# Reshaping a minibinder's interface with an Aha1-like domain

An arginine, long and positively charged, sits on a strand of the target, Activator of Hsp90 ATPase homologue 1/2-like C-terminal domain-containing protein. It shares the site with a phenylalanine, several prolines and a helix bearing hydrophobic residues and lysines.

Target sequence: MEAKNEGKPVVKEVVLNAPIVKVWKAITNKNDMKQWYFDLEDFRPEVGFEFQFYGGNDEKKYLHLCQIKELIPARKLAYSWRYDGYPGNSLVSFELFPEGQKTRLRLTHEGLESFGTNHPDLAKANFVEGWNTIIGESIKKFVE

Starting 65-residue minibinder: LRPPYDIMTPAEKREYARLYRIALYFFELAEDLRDRPRDSRRAFRRYEVAYGAMSALWERVAARQ

In silico complex, binder last:
Amino acid sequence: MEAKNEGKPVVKEVVLNAPIVKVWKAITNKNDMKQWYFDLEDFRPEVGFEFQFYGGNDEKKYLHLCQIKELIPARKLAYSWRYDGYPGNSLVSFELFPEGQKTRLRLTHEGLESFGTNHPDLAKANFVEGWNTIIGESIKKFVE
Amino acid sequence: LRPPYDIMTPAEKREYARLYRIALYFFELAEDLRDRPRDSRRAFRRYEVAYGAMSALWERVAARQ
């Protein structure tokens, strides 16, 4: 579990200079997400809705398979996150906390150890780096 | 301390969600009316009222911890 963070979630938190209504739209609207996140083929913010998208590096793209597990308007969006053709499953959660006219966004990605150690592209360090960019830079530029 | 949402009663959670839907409606209406500035500003003020009520609810819950 605690063995060098292998079982601990990735947590990335940012304070966005934007109101909750704008941030919630940014993480639940397909056209907004296409601008800062990923190009989802289809997305409806409903528990149980399944969606997918390609993402990866310059050498290989991976098909992400996701299912919405929890949806609380203006507060929380959580979905499972696995890769077509690979073992394991994980959970990504976005949580919003109002701070006056600003929004604190917390991203949590747990269960990454389920992907095993046979696929270097799926190592936790890559997810830490990816979320630092996506949450620390991309959404901030989009909503501010 | 716990995030205020996690300690809200069910009634408070329902009110928070209700206020969010109102705030979102007027936020989007104000954007849709961008070519009619007086109407857009009126819609935006209604958004501000609903959003302020969301913030006030959040703060009241936070204060009782």
């Amino acid at each position: 579990m605690e063995a060098k963070n292998e079982g601990k979630p990735v947590v990335k938190e940012v304070v966005l200079n934007a109101p909750i209504v704008k941030v919630w739209k940014a993480i639940t609207n397909k056209n907004d997400m296409k601008q800062w996140y990923f190009d989802l083929e289809d997305f409806r913010p409903e528990v149980g809705f399944e969606f997918q998208f390609y993402g990866g590096n310059d050498e290989k793209k991976y098909l992400h398979l996701c299912q919405i597990k929890e949806l609380i308007p203006a507060r929380k969006l959580a979905y499972s996150w696995r890769y077509d053709g690979y073992p394991g499953n994980s959970l990504v959660s976005f949580e919003l906390f109002p701070e006056g006219q600003k929004t604190r966004l917390r991203l949590t990605h747990e269960g990454l150890e389920s992907f095993g150690t046979n696929h270097p592209d799926l190592a936790k360090a890559n997810f830490v780096e990816g979320w630092n960019t996506i949450i620390g830079e991309s959404i901030k530029k989009f909503v501010e | 301390l716990r995030p205020p949402y996690d300690i809200m009663t069910p009634a408070e959670k329902r009110e928070y969600a209700r206020l969010y839907r109102i705030a979102l409606y007027f936020f989007e209406l104000a954007e849709d009316l961008r070519d009619r500035p007086r109407d857009s500003r009126r819609a935006f003020r209604r958004y501000e009222v609903a959003y302020g009520a969301m913030s006030a609810l959040w703060e009241r819950v936070a204060a009782r911890q």

All structures and binding effects here come from computation rather than measurement. Each candidate adds one mutation to the reference, the best binder so far.

## The helices and the opening loop

Q: Where does Y20W stand relative to the reference?

A: About level in predicted binding, so the starting design stays. On binder helix 1, tyrosine and tryptophan both lie against target Val21, Trp24, Pro73 and Ala74. The larger ring finds no new partner.

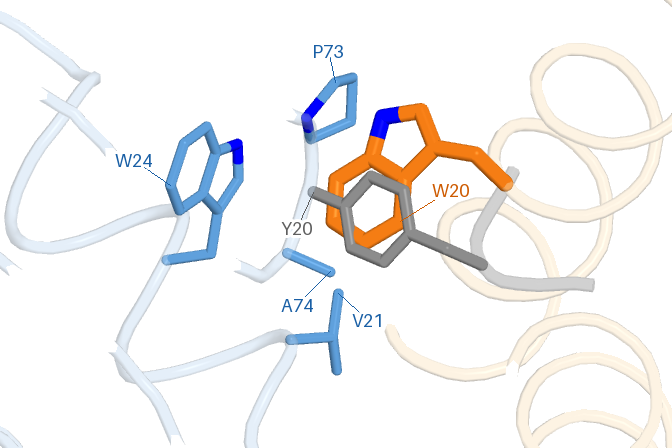
Y20W, with the old side chain gray, the new one orange, and target Val21, Trp24, Pro73 and Ala74 blue. Each close-up shows one of several predicted models, with close polar atoms joined by dashes; a bond that most other predictions lack is treated as absent in the text.

Q: Does Y47H give better affinity?

A: Yes, predicted affinity improves, making this the reference. This helix 2 position trades target Val21 for Pro19. Binder Leu24 picks up Val21 and binder Glu48 gains a backbone hydrogen bond with target Gln101, while binder Tyr20 leaves target Trp24. The smaller ring may let its neighbours settle closer.

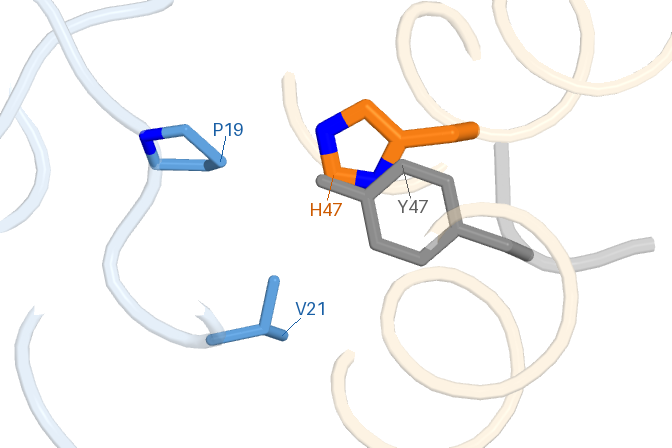
Y47H beside target Pro19 and Val21.

Q: What does A23M do to binding?

A: Modelled binding is greatly reduced. Alanine on helix 1 only grazes target Val21, whereas methionine presses against it. The binder shifts, and its Tyr20 and Leu24 lose that valine, which suggests crowding.

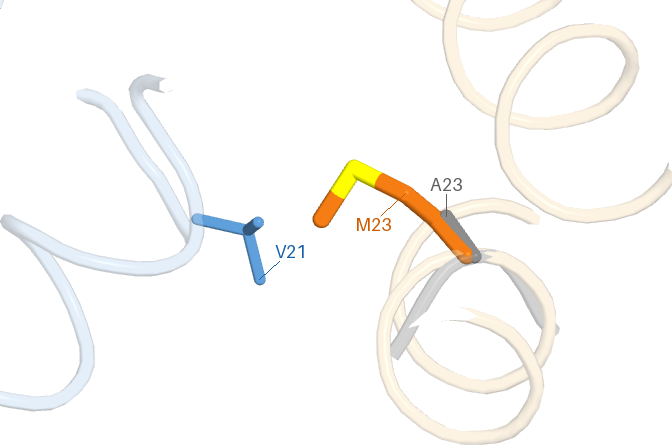
A23M at target Val21, with the old binder laid onto the new pose.

Q: Does D6E outperform the reference?

A: No, it is predicted to underperform. The binder's loop aspartate brushes target Arg75, but the longer glutamate approaches target Glu70, probably bringing repulsion. The pose shifts, and binder Tyr5 loses Arg75.

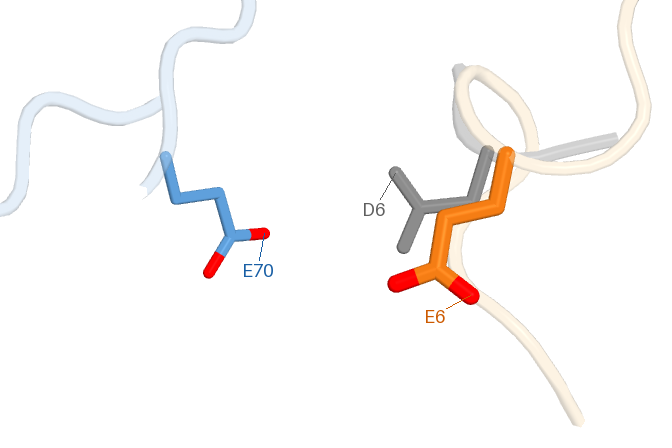
D6E near target Glu70, with the old binder laid onto the new pose.

Q: If we make P3D, do we lose affinity?

A: No, we gain predicted affinity, and the mutation is kept. The loop proline rests on target Phe97, while aspartate forms a salt bridge with target Arg75. That attraction apparently outweighs the like charge of nearby target Glu95.

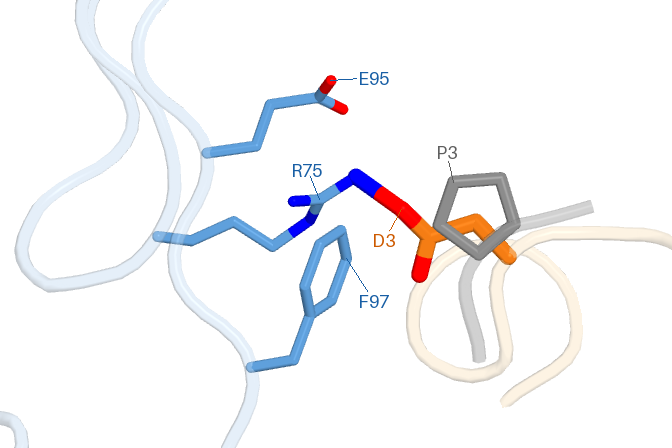
P3D among target Arg75, Glu95 and Phe97.

Q: Where does Y20A rank against the reference?

A: Ahead in predicted binding, so it takes over. Tyrosine covers target Val21 and Ala74, whereas alanine meets target Pro73 in a shifted pose. The benefit may come from the binder's loop, where Asp3 reaches target Phe97, Tyr5 reaches target Ile72, and Asp6 forms a salt bridge with target Arg75.

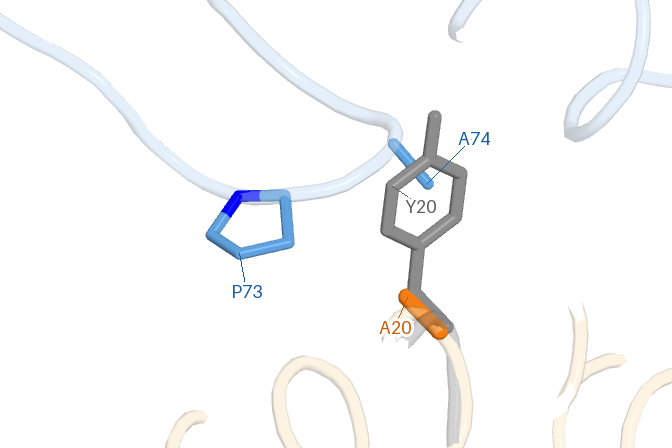
Y20A by target Pro73 and Ala74, with the old binder laid onto the new pose.

## Around the target's arginine and lysines

Q: Does Y5E improve affinity?

A: No, expected affinity is far poorer. The loop tyrosine lies against target Ile72 and Arg75, and with glutamate the binder cannot be placed reliably. A complementary charge seems no substitute for the ring's broad surface.

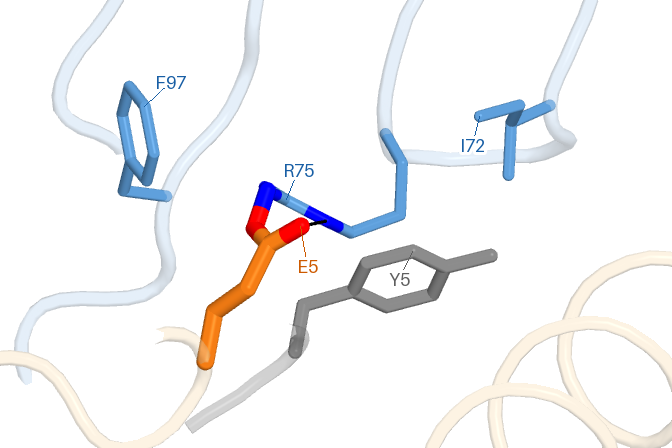
Y5E with target Ile72, Arg75 and Phe97.

Q: How does E28Q affect binding?

A: Computed binding drops sharply. Both side chains reach from helix 1 to target Lys25, but glutamine is neutral and plausibly gives up electrostatic attraction. Binder Ala23 and His47 also lose target Val21.

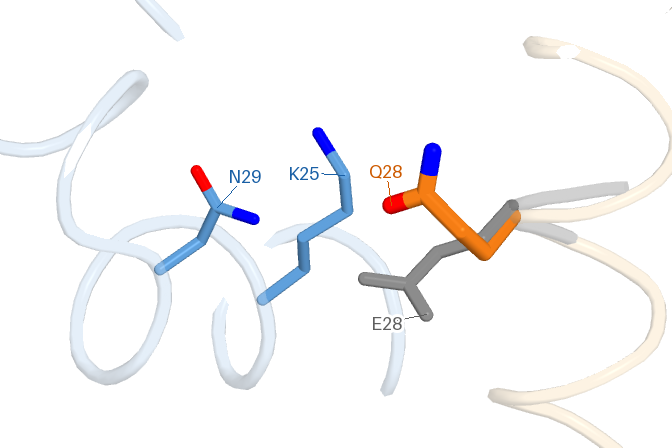
E28Q near target Lys25 and Asn29.

Q: Does W58V outperform the reference?

A: No, it is predicted to fall far short. Valine on helix 2 keeps tryptophan's contact with target Pro98 but presumably buries much less surface. Binder Ala23 also parts from target Val21.

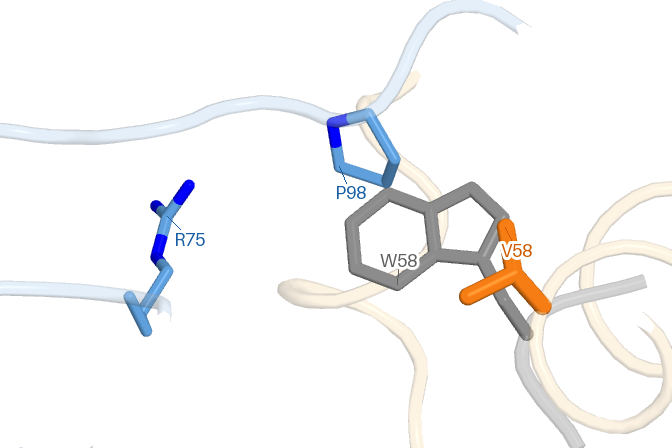
W58V beside target Arg75 and Pro98.

Q: If we make E31R, do we lose affinity?

A: Yes, predicted affinity falls steeply. The helix 1 glutamate forms a salt bridge with target Lys25. Reversing the charge likely turns attraction into repulsion, and no dependable binding arrangement emerges.

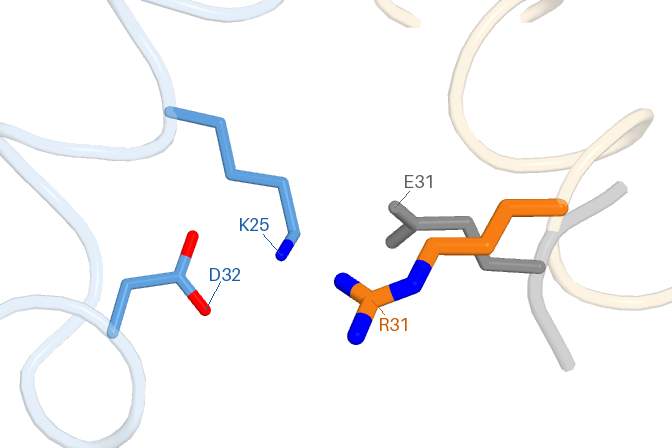
E31R with target Lys25 and Asp32.

## Helix 2 against the target's valine

Q: Where does H47Y stand relative to the reference?

A: Far behind in modelled binding. The restored tyrosine touches target Val21, as histidine now does, but binder Asp6, Ala17 and Ala23 lose target Arg75, Pro73 and Val21, respectively. The bigger ring may unsettle the wider fit.

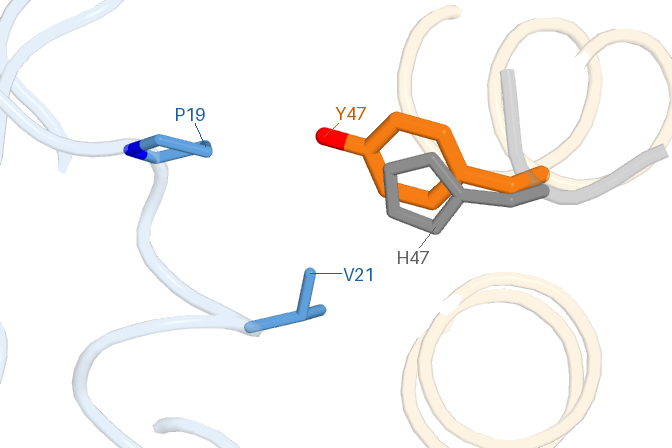
H47Y next to target Pro19 and Val21.

Q: Does H47E give better affinity?

A: No, predicted affinity is much poorer. Glutamate also keeps target Val21, yet the same contacts disappear as with tyrosine. Bulk alone is thus an unlikely explanation, and a charge may sit poorly beside the hydrophobic valine.

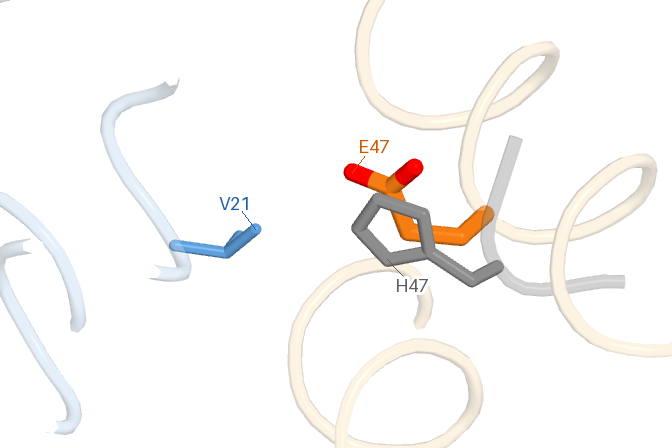
H47E against target Val21.

## The loop over the target's strands

Q: What is the binding consequence of D3H?

A: Greatly reduced binding is predicted. Histidine keeps target Phe97 and hydrogen-bonds to target Arg75 and the backbone of target Leu96, but aspartate's salt bridge with Arg75 is gone. The added contacts apparently cannot replace the charge.

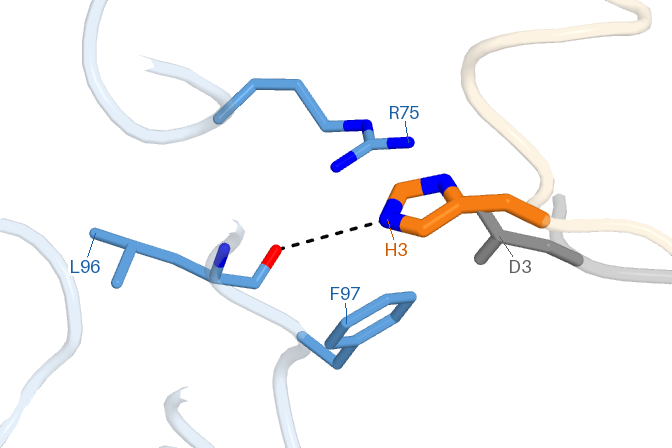
D3H among target Arg75, Leu96 and Phe97.

Q: Does D3E outperform the reference?

A: No, they are predicted to perform alike, and binder Asp3 stays. Glutamate retains target Phe97 and moves the salt bridge from target Arg75 to Arg104. Either arginine seems to serve an acid here.

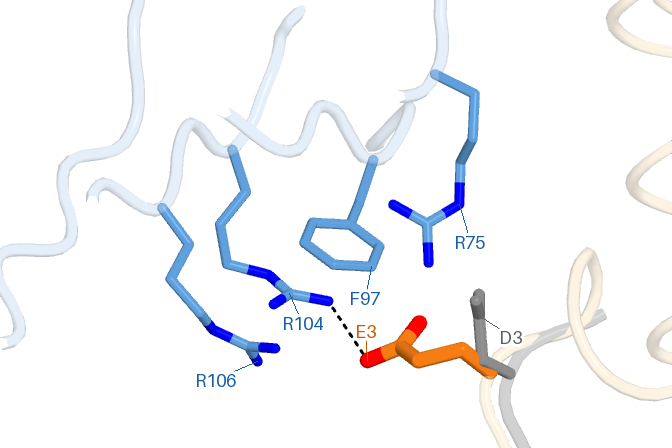
D3E with target Arg75, Phe97, Arg104 and Arg106.

## Along the target's helix and nearby loops

Q: If we make Y16Q, do we lose affinity?

A: Yes, computed affinity falls a long way. The helix 1 tyrosine only skims target Ile20, Pro73, Ala74 and Pro98. Glutamine hydrogen-bonds to the Pro73 backbone, while binder Ala23 and Tyr51 lose target Val21 and Pro19, respectively. The ring's light contacts may matter collectively.

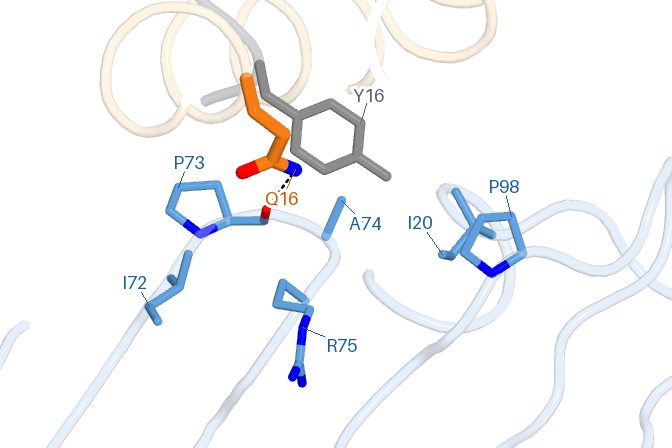
Y16Q amid target Ile20, Pro73, Ala74 and Pro98.

Q: Where does F27K rank against the reference?

A: Far behind in predicted binding. Phenylalanine on helix 1 leans on target Lys22 and Lys25, whose hydrocarbon stems can cushion a ring. Another lysine probably repels them, and the candidate's placement becomes uncertain.

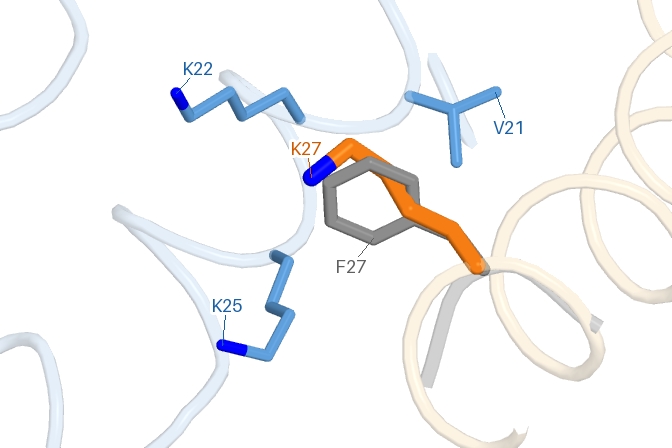
F27K by target Val21, Lys22 and Lys25, with the candidate laid onto the earlier pose.

Q: Does Y51D improve affinity?

A: Yes, modelled affinity is better, and this becomes the reference. The helix 2 tyrosine covers target Pro19, Ile20 and Val21, while aspartate hardly reaches the first two. Binder His47 now meets Pro19 and binder Met54 meets Ile20, although binder Asp6 loses its salt bridge. Removing the ring may make room for its neighbours.

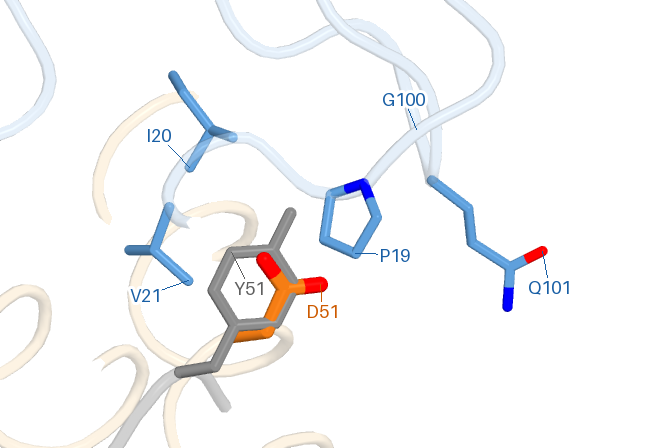
Y51D near target Pro19, Ile20, Val21, Gly100 and Gln101.

Q: What does A23G do to binding?

A: Predicted binding is essentially unaltered, so alanine stays. Glycine nearly loses target Val21 and binder Leu24 leaves it, but binder Phe27 gains that contact, perhaps compensating.

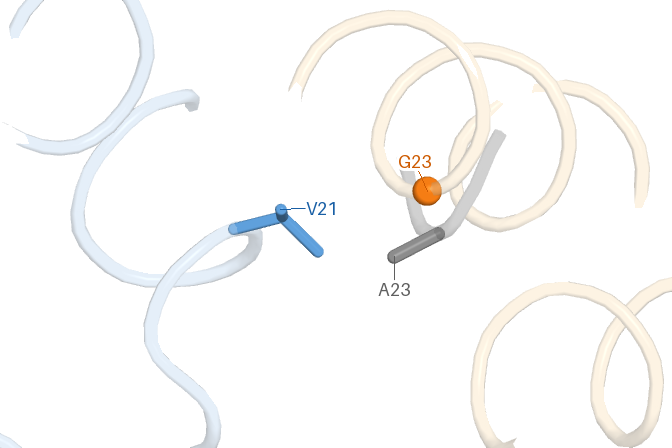
A23G at target Val21.

Q: Does Y16L outperform the reference?

A: No, it is predicted to underperform by a wide margin. Tyrosine lightly touches target Ile20, Ala74 and Pro98, whereas leucine makes no lasting contact. Such faint contacts do not explain the size of the drop.

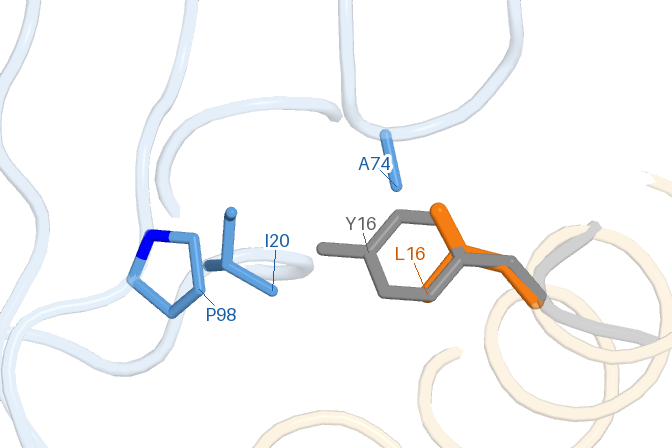
Y16L with target Ile20, Ala74 and Pro98.

## The whole interface

The best design carries P3D, Y20A, Y47H and Y51D. It has a confidently modelled interface and is predicted to bind far better than the start.

Final sequence: LRDPYDIMTPAEKREYARLARIALYFFELAEDLRDRPRDSRRAFRRHEVADGAMSALWERVAARQ

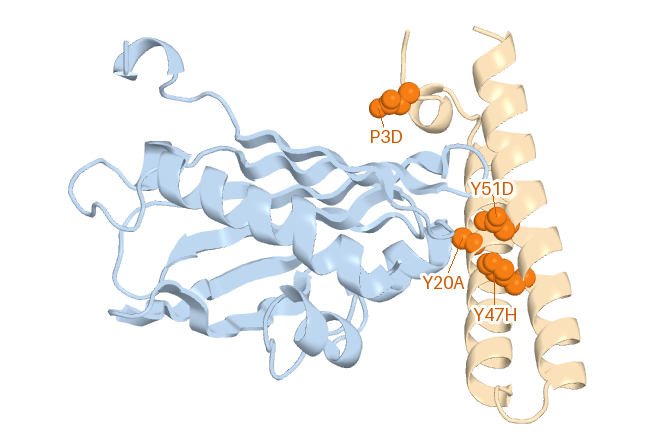
The final complex, with the target pale blue, the binder pale orange and the side chains that differ from the start as orange spheres.

At the target's strands, the predictions favor an acid at binder position 3 to pair with an arginine, and large aromatics at positions 5 and 58 to cover target Ile72, Arg75, Phe97 and Pro98. Facing target Lys22 and Lys25, they favor phenylalanine at binder position 27 and acids at 28 and 31. Binder Tyr16 is preferred despite its slight contacts.

Around target Pro19, Ile20 and Val21, they favor a close fit from binder Leu24, His47 and Met54, with a tiny residue at 23, and with alanine at 20 and aspartate at 51 in place of rings. They argue against bulk at binder position 23, a longer acid at 6, tyrosine or glutamate at 47, and positive charges opposite the target's lysines.